# Mutating an antibody Fv against a bacterial toxin

The target is a bacterial toxin, or possibly one domain of it: MYEWDEDKEARNRAKHRIGFSSVWQFEWDTAVYERDDRYDYGEERFRAFGYIGERPFCLVYTPRGENLRIISLRPMHEKEARRYGISKR

The starting heavy and light variable domains, each numbered sequentially, are: VH: QVQLVESGGGVVKPGGSLRVSCVVSGFTFSSYGMHWVRQAPGKGLEWVSSISRSGRVTNYAESVKGRFTISRDNAKNSLYLQMNSLRAEDTAVYYCARTFPILGIGGGLDPWGQGTLVTVSS VL: QAVVTQPPSVSGAPGQRVIISCTGSGSNNIGNSFVHWYQQLPGTAPKLLIYGDSYRASGVPDRFSGSKSGTSASLAITGLQAEDEADYYCQSNIRNYPGVFGGGTKLTVL

Computed backbone of the complex, before any changes:
């Protein structure tokens, strides 16, 4: 199950032009996963790199019991896609 | 209850072709990504290929890219691996495996089939 | 390609504790991805043992435990039993989709 902060969702939509509800179409079964250690967030954060439709995305989330709390969702950059082995299709 | 059954292995000469299949039951096949993993006799596990639940996303190990094609038929609960231009180093037991079902903890494989042997020999 | 390294073999007497390591090499930081462990009994298919670094798969006894720190992950087996004699593989998603298997570790129960 997914959950999110509505203010964060609004900021994500403004910045990346995609809403968090698109996460229901995210292909977890072929995604690449990584712990998000870019900063000290005060919580465990993870990144998943995978597809929504034909396009690769970066999804940042935190596990919350049986739920995933969605923090951000954006298209992957080309250099990033090459680094993680996820090409456009 | 959950069952993955590989078939289609056999002996083939170098340069030949072979298709192995995996038929599944006991779960909703179209809800899961699938993988092929191989194991040469007396050696370790080597990931070969993966396919997303819809069949739209495929990935291949560099050693098989351009020679092997993964596909699936969700209506028949079947996964396939078409292997062309076979080489001696492709000799292995080929396992199909399902993606692990817990969201956000990905990359793991459960369950596995019992495998089918492909022997590439002159 | 990313490389994940395991010792080729470990051994222990019944009742003892053994640890099997899984280490990423080069620029690979195994601590930044999930690590899974598989048990392969002789003549059988691999079976998921530990997933997501430390969670036991269904039916796996608590004497099997997984942990991860920095550049390595570990599978610990306590109260070693004869039926634990098997090959053990780690799998990590270090910069390679869908992940990389270690070379495997043969556990011998003395």
């Amino acid at each position: 199950m997914y959950e999110w902060d509505e203010d964060k969702e609004a900021r994500n939509r403004a910045k990346h032009r995609i809403g968090f509800s698109s996460v229901w179409q995210f292909e977890w079964d072929t995604a690449v996963y990584e712990r998000d250690d870019r900063y000290d967030y005060g919580e465990e954060r993870f990144r998943a790199f995978g597809y929504i439709g034909e396009r690769p995305f970066c999804l940042v989330y935190t596990p919350r019991g049986e739920n995933l709390r969605i923090i951000s969702l954006r298209p992957m950059h080309e250099k990033e896609a090459r680094r993680y082995g996820i090409s456009k299709r | 209850q959950v069952q993955l059954v590989e078939s289609g292995g056999g002996v083939v000469k170098p340069g030949g072709s072979l298709r192995v299949s995996c038929v599944v039951s006991g779960f909703t096949f179209s809800s899961y990504g699938m993988h092929w993993v191989r194991q040469a006799p007396g050696k370790g596990l080597e990931w070969v290929s993966s396919i997303s639940r819809s069949g739209r996303v495929t990935n291949y190990a560099e050693s098989v890219k351009g020679r092997f094609t993964i596909s699936r038929d969700n209506a028949k609960n079947s996964l396939y691996l078409q292997m062309n231009s076979l080489r001696a180093e492709d000799t292995a037991v080929y396992y199909c495996a399902r993606t692990f079902p817990i969201l956000g903890i990905g990359g793991g494989l459960d369950p596995w089939g019992q495998g089918t042997l492909v022997t590439v020999s002159s | 390609q990313a490389v994940v390294t395991q010792p080729p073999s470990v051994s222990g007497a019944p009742g003892q504790r053994v640890i099997i390591s899984c280490t990423g090499s080069g620029s690979n930081n195994i601590g930044n991805s999930f690590v899974h462990w598989y048990q392969q009994l002789p003549g059988t298919a691999p079976k998921l043992l530990i997933y997501g670094d430390s969670y036991r798969a269904s039916g796996v006894p608590d004497r099997f435990s997984g942990s991860k720190s920095g550049t390595s992950a570990s599978l610990a087996i306590t109260g070693l039993q004869a039926e634990d004699e098997a090959d053990y593989y780690c799998q990590s998603n270090i910069r390679n989709y869908p992940g990389v298997f270690g070379g495997g570790t043969k556990l011998t129960v003395l």

All structures and binding effects described here come from computation, and none has been measured.

## 1. Light-chain Ile94→Val and Gly99→Arg

Together, these CDR-L3 mutations give higher predicted affinity than the starting design. Neither Ile94 nor Gly99 has a steady contact with the target. Val94 has none either, but the long Arg99 side chain hydrogen-bonds to the backbone of target Thr30.

In CDR-L1, Asn32 gains packing against target Arg35 and a hydrogen bond to target Asp37, while Gly31 loses its bond to Arg35. The gain could come from either mutation or from this rearrangement. The variant becomes the template, the best design so far, on which further mutations are made.

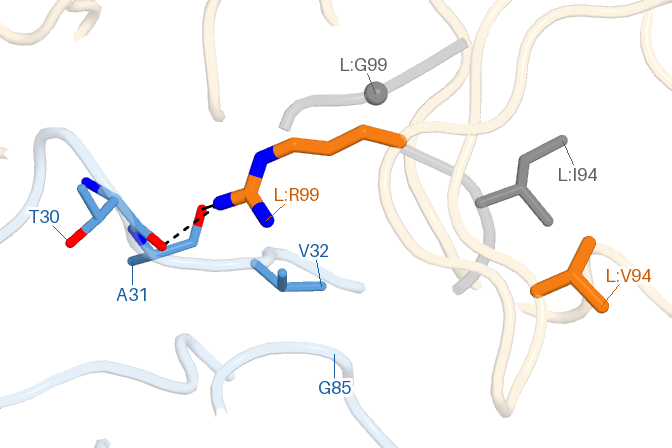
Light-chain Gly99→Arg and Ile94→Val near target Thr30, Ala31, Val32 and Gly85, with old side chains gray, new ones orange and target residues blue. Throughout, dashed lines are the polar contacts of just the one model drawn; a bond that most other predictions lack is treated as absent in the text.

## 2. Heavy-chain Pro101→Leu

With this CDR-H3 mutation, predicted affinity is much higher. Proline makes no steady contact, whereas leucine packs against target Trp28 and Tyr33. A branched hydrophobic side chain suits these aromatic rings, and covering them probably drives the gain.

Removing proline may also let the loop settle differently: heavy-chain Leu103 moves from target Trp28 and Leu68 to Glu66. The backbone of light-chain Gly52 also gains a hydrogen bond to target Arg35. Leu101 joins the template.

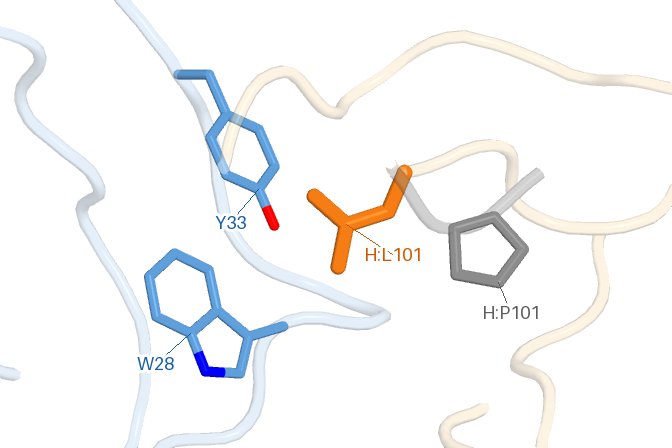
Heavy-chain Pro101→Leu beside target Trp28 and Tyr33.

## 3. Heavy-chain Leu103→Gly

Predicted affinity is about the same after this CDR-H3 mutation. Leucine packs against target Glu66, while glycine only grazes target Phe46 and Pro63. A hydrophobic group resting on a charged loop residue apparently contributes little. The template keeps Leu103.

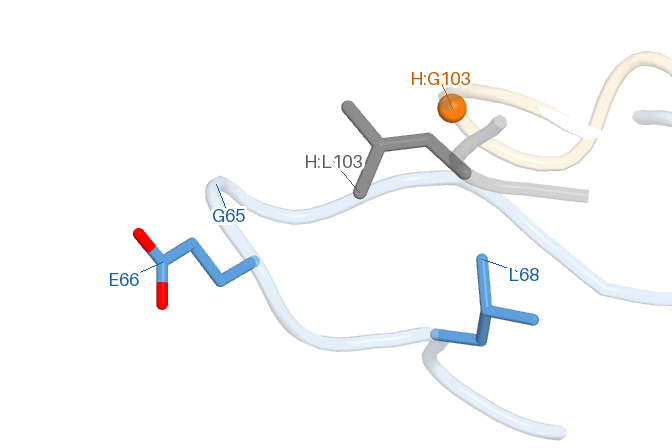
Heavy-chain Leu103→Gly near target Gly65, Glu66 and Leu68.

## 4. Heavy-chain Gly107→Tyr and light-chain Tyr55→Gln

This pair, in CDR-H3 and CDR-L2 respectively, has lower predicted affinity than the template. Tyr107 packs against target Tyr33, which glycine only brushes. Gln55 gives up the original tyrosine's faint contact with target Arg35 and Glu44.

Backbone hydrogen bonds also disappear, including those from heavy-chain Gly104 to target Tyr61 and from light-chain Gly52 to target Arg35. The added ring may displace neighbouring loops, although the two mutations cannot be separated here. Neither is kept.

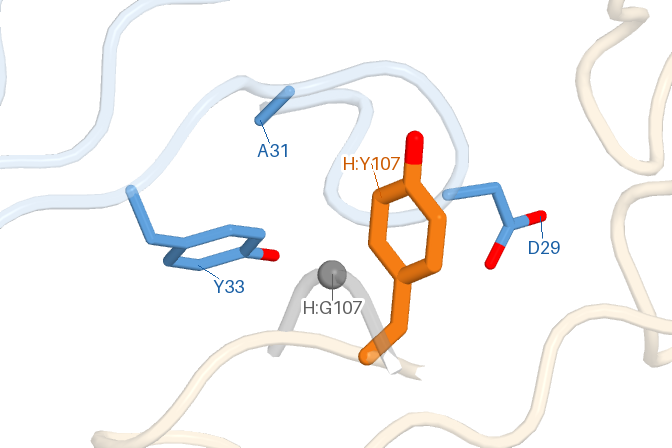
Heavy-chain Gly107→Tyr near target Asp29, Ala31 and Tyr33.

## 5. Heavy-chain Leu101→Pro and Gly106→Asp

Predicted affinity is much lower with these CDR-H3 mutations. Restoring proline removes the packing against target Trp28 and Tyr33. Asp106 presses on Tyr33 where glycine hardly reaches, but a carboxylate is a poor partner for an aromatic face. Heavy-chain Ile105 also loses its hold on target Phe46.

Given variant 2, the loss of leucine probably explains much of the drop, and the aspartate's share is unknown. The template stands.

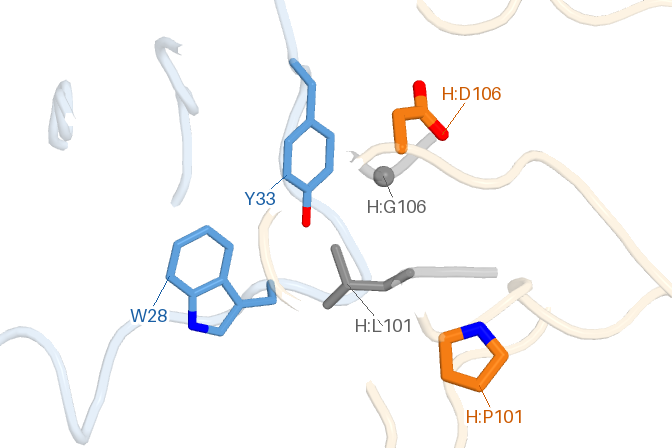
Heavy-chain Leu101→Pro and Gly106→Asp beside target Trp28 and Tyr33.

## 6. Heavy-chain Ser52→Asn

This CDR-H2 mutation leaves predicted affinity essentially unchanged. Serine lightly touches target Glu27, Asp29 and Thr30. Asparagine reaches farther, packing against Glu27 and hydrogen-bonding to it, but heavy-chain Arg56 loses its salt bridge to the same glutamate. One polar interaction seems to replace another, and Ser52 stays.

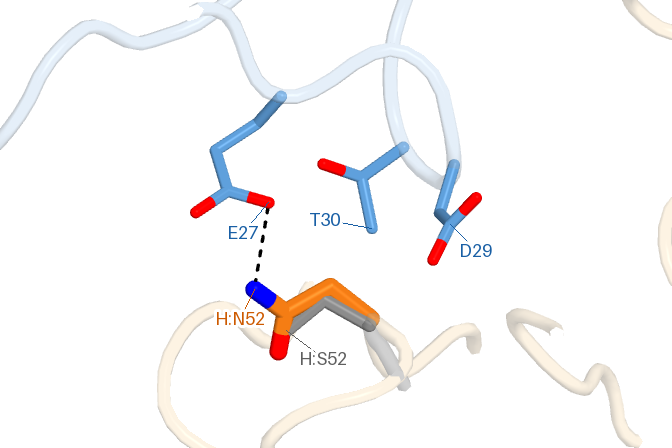
Heavy-chain Ser52→Asn near target Glu27, Asp29 and Thr30.

## 7. Heavy-chain Ser52→Trp

Tryptophan at the same position makes predicted affinity much lower. Unlike serine, it packs against target Glu27 and Thr30 and hydrogen-bonds to Thr30, while heavy-chain Val57 loses its own packing on that threonine. Since serine and asparagine both fit, the large ring probably crowds this polar, acidic loop. The mutation is discarded.

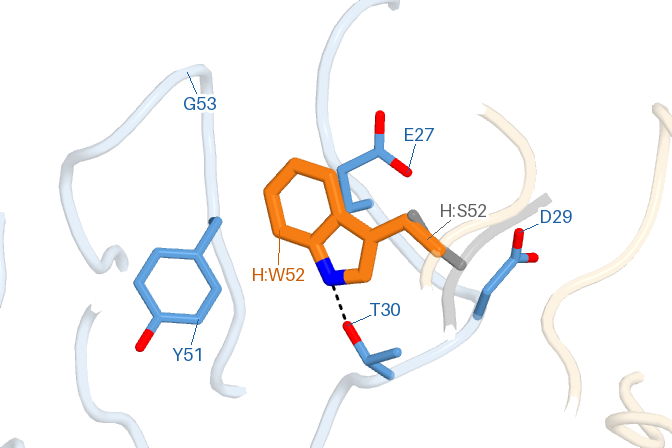
Heavy-chain Ser52→Trp near target Glu27, Asp29, Thr30, Tyr51 and Gly53.

## 8. Heavy-chain Tyr32→Glu

The variant with this CDR-H1 mutation matches the template in predicted affinity. Both side chains only skim target Asp29, which may be why an added negative charge near that aspartate carries no clear penalty. Heavy-chain Thr99 gains a hydrogen bond to the Asp29 backbone, without evident benefit. Tyr32 remains.

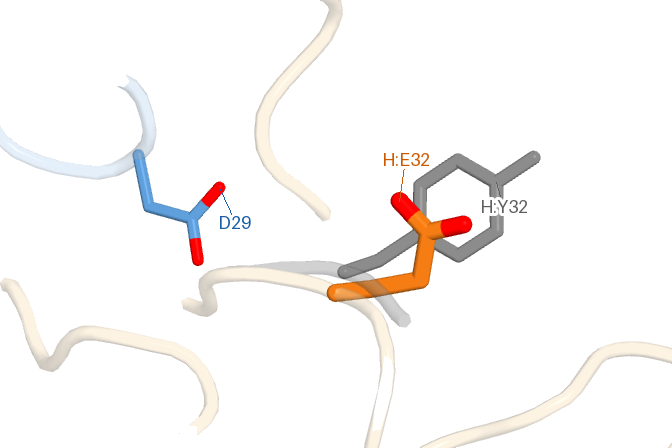
Heavy-chain Tyr32→Glu near target Asp29.

## 9. Heavy-chain Tyr32→Phe

Predicted affinity holds level with phenylalanine here. The ring keeps tyrosine's marginal contact with target Asp29, so the hydroxyl appears dispensable. The template is unchanged.

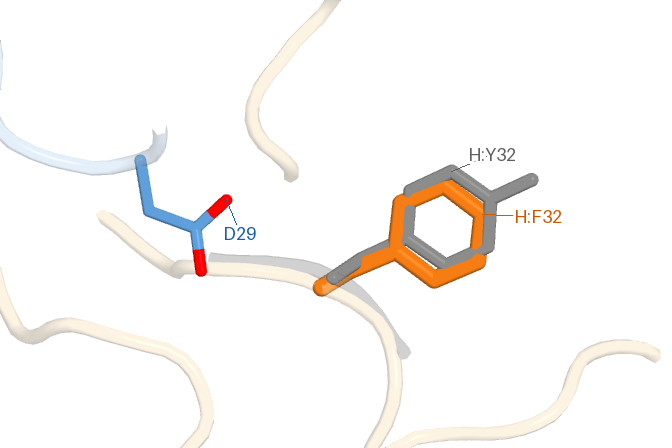
Heavy-chain Tyr32→Phe near target Asp29.

## 10. Heavy-chain Ile105→Leu

This CDR-H3 mutation makes no clear difference to predicted affinity. Both isomers pack against target Phe46, suggesting that either branching pattern serves. Heavy-chain Leu101 loses its packing on target Tyr33 at no apparent cost, so its contact with Trp28 may matter more. Ile105 is retained.

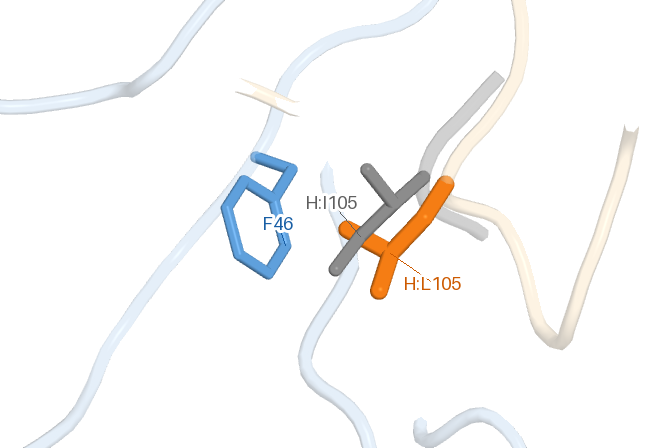
Heavy-chain Ile105→Leu beside target Phe46.

## 11. Light-chain Tyr97→Glu

Predicted affinity is higher with this CDR-L3 mutation. In the starting design, Tyr97 lies against target Thr30, Ala31 and Val32, but in the current template it has no steady contact, and neither does glutamate.

Neighbouring light-chain Pro98 gains packing against target Val32, while light-chain Phe34 loses a backbone hydrogen bond with target Tyr33. The benefit may be indirect, through the loop's position, but the contacts do not settle it. Glu97 enters the template.

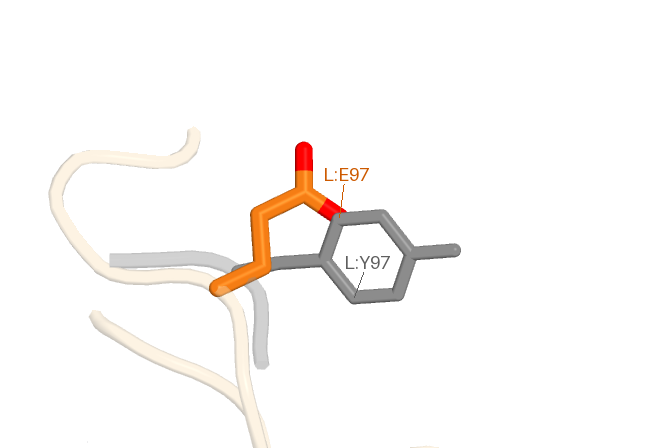
Light-chain Tyr97→Glu, with no target residue close enough to be drawn.

## 12. Light-chain Phe34→Trp

This CDR-L1 mutation results in much lower predicted affinity. Both rings pack against target Tyr33, Arg35 and Phe46, but the surroundings change. Heavy-chain Ile105 comes off Phe46, and light-chain Gly52 and Tyr55 lose their hydrogen bonds to target Arg35 and Glu44, respectively. Phenylalanine seems to fill the available space, so a larger ring may push its neighbours away. Phe34 stays.

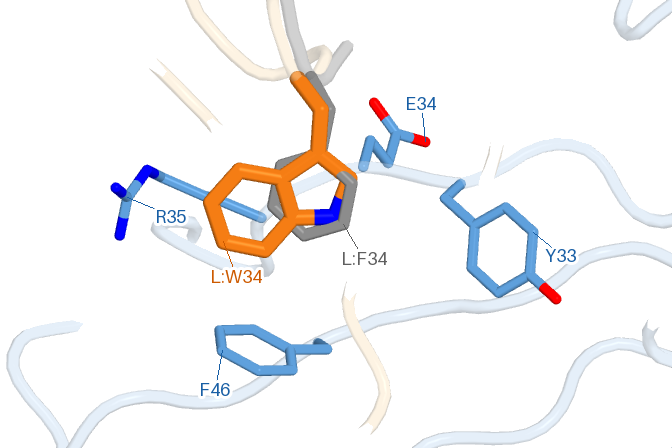
Light-chain Phe34→Trp beside target Tyr33, Glu34, Arg35 and Phe46.

## 13. Heavy-chain Tyr32→Trp and Leu103→Ile

Combining these CDR-H1 and CDR-H3 mutations leads to lower predicted affinity. Trp32, like tyrosine, scarcely reaches target Asp29. Position 103 trades packing on target Glu66 for Leu68, seemingly a better hydrophobic match. However, light-chain Gly52 and Tyr55 again lose their hydrogen bonds to the target. The fit across the interface may have shifted, though it is unclear which mutation is responsible. Neither is carried forward.

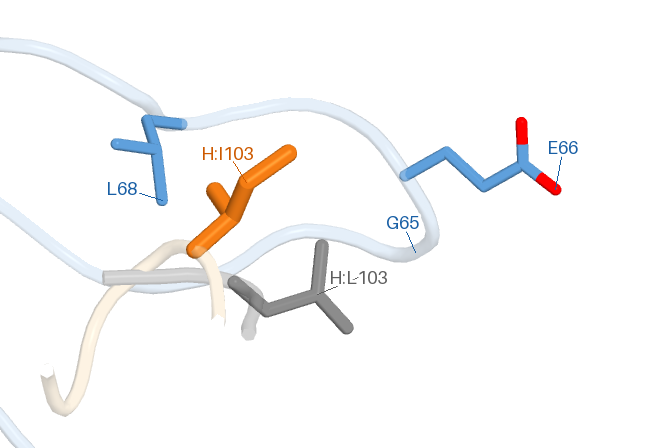
Heavy-chain Leu103→Ile near target Gly65, Glu66 and Leu68.

## 14. Light-chain Tyr55→Gly

Predicted affinity stays about level after this CDR-L2 mutation. In the current template, tyrosine hydrogen-bonds to target Glu44, whereas glycine makes no steady contact. That bond therefore seems to add little, and its loss alone is unlikely to explain variants 12 and 13. The template retains Tyr55.

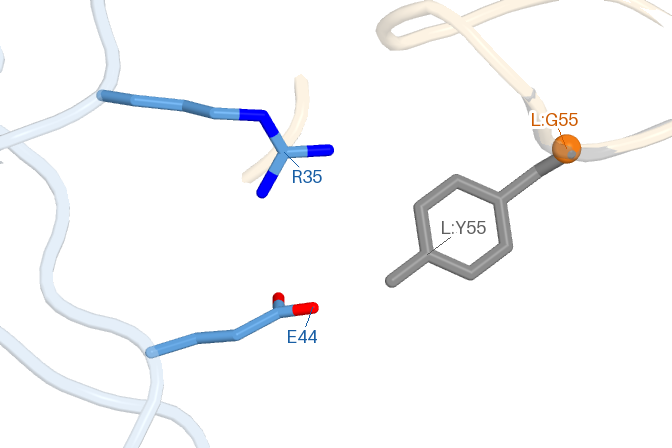
Light-chain Tyr55→Gly near target Arg35 and Glu44.

## 15. Heavy-chain Leu103→Phe and light-chain Asp53→Glu

With these mutations in CDR-H3 and CDR-L2, predicted affinity is much lower. Phe103 packs against target Tyr2 and Leu68 instead of Glu66. Glu53 preserves aspartate's salt bridge to target Arg35, using a longer side chain.

Meanwhile, light-chain Gly52 and Tyr55 lose their hydrogen bonds to the target, and light-chain Pro98 leaves target Val32. Either enlarged side chain could be disturbing the fit. Both mutations are dropped.

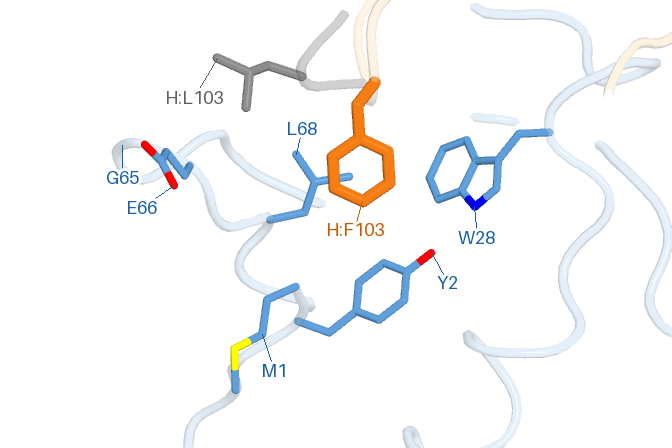
Heavy-chain Leu103→Phe near target Tyr2, Trp28, Glu66 and Leu68.

## The resulting design

Variant 11 is the best overall, combining heavy-chain Pro101→Leu with light-chain Ile94→Val, Tyr97→Glu and Gly99→Arg. Its predicted affinity is much higher than that of the starting design, and its interface is modelled with confidence.

Its sequence is: VH: QVQLVESGGGVVKPGGSLRVSCVVSGFTFSSYGMHWVRQAPGKGLEWVSSISRSGRVTNYAESVKGRFTISRDNAKNSLYLQMNSLRAEDTAVYYCARTFLILGIGGGLDPWGQGTLVTVSS VL: QAVVTQPPSVSGAPGQRVIISCTGSGSNNIGNSFVHWYQQLPGTAPKLLIYGDSYRASGVPDRFSGSKSGTSASLAITGLQAEDEADYYCQSNVRNEPRVFGGGTKLTVL

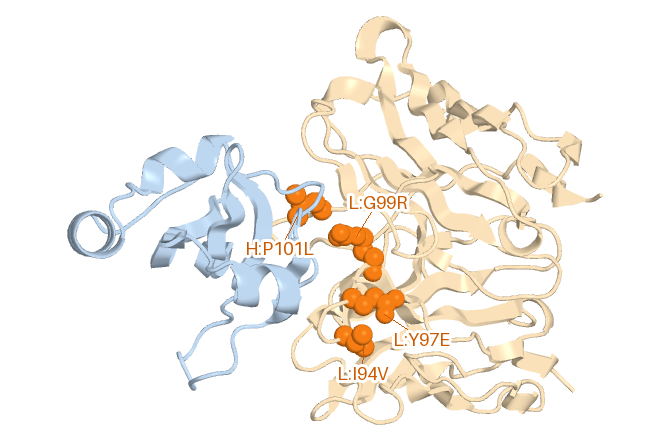
The final complex, with the target pale blue, the binder pale orange and side chains that differ from the start as orange spheres.

## What this target wants

The predictions favor hydrophobic side chains of moderate size on the target's aromatic residues. The clearest case is leucine at heavy-chain 101, against Trp28 and Tyr33. Isoleucine or leucine at heavy-chain 105 covers Phe46, and phenylalanine at light-chain 34 lies against Tyr33, Arg35 and Phe46.

Polar contacts surround this core. Heavy-chain Arg53 pairs with target Asp29, and light-chain Asp53 with target Arg35. The backbones of heavy-chain Gly33 and Gly104 bond to target Asp29 and Tyr61, and those of light-chain Asn32 and Gly52 to Arg35. Every variant that loses the Gly52 bond has lower predicted affinity. In CDR-L3, the predictions favor Glu97 and the Val94–Arg99 pair, although none of these holds a steady target contact in the final model.

Heavy-chain 52 suits a small polar residue. Heavy-chain 32 accepts glutamate or phenylalanine, and heavy-chain 103 and light-chain 55 each tolerate glycine. The models argue against proline at heavy-chain 101 and tryptophan at heavy-chain 52 or light-chain 34, and more broadly against added bulk that gains a local contact while dislodging others.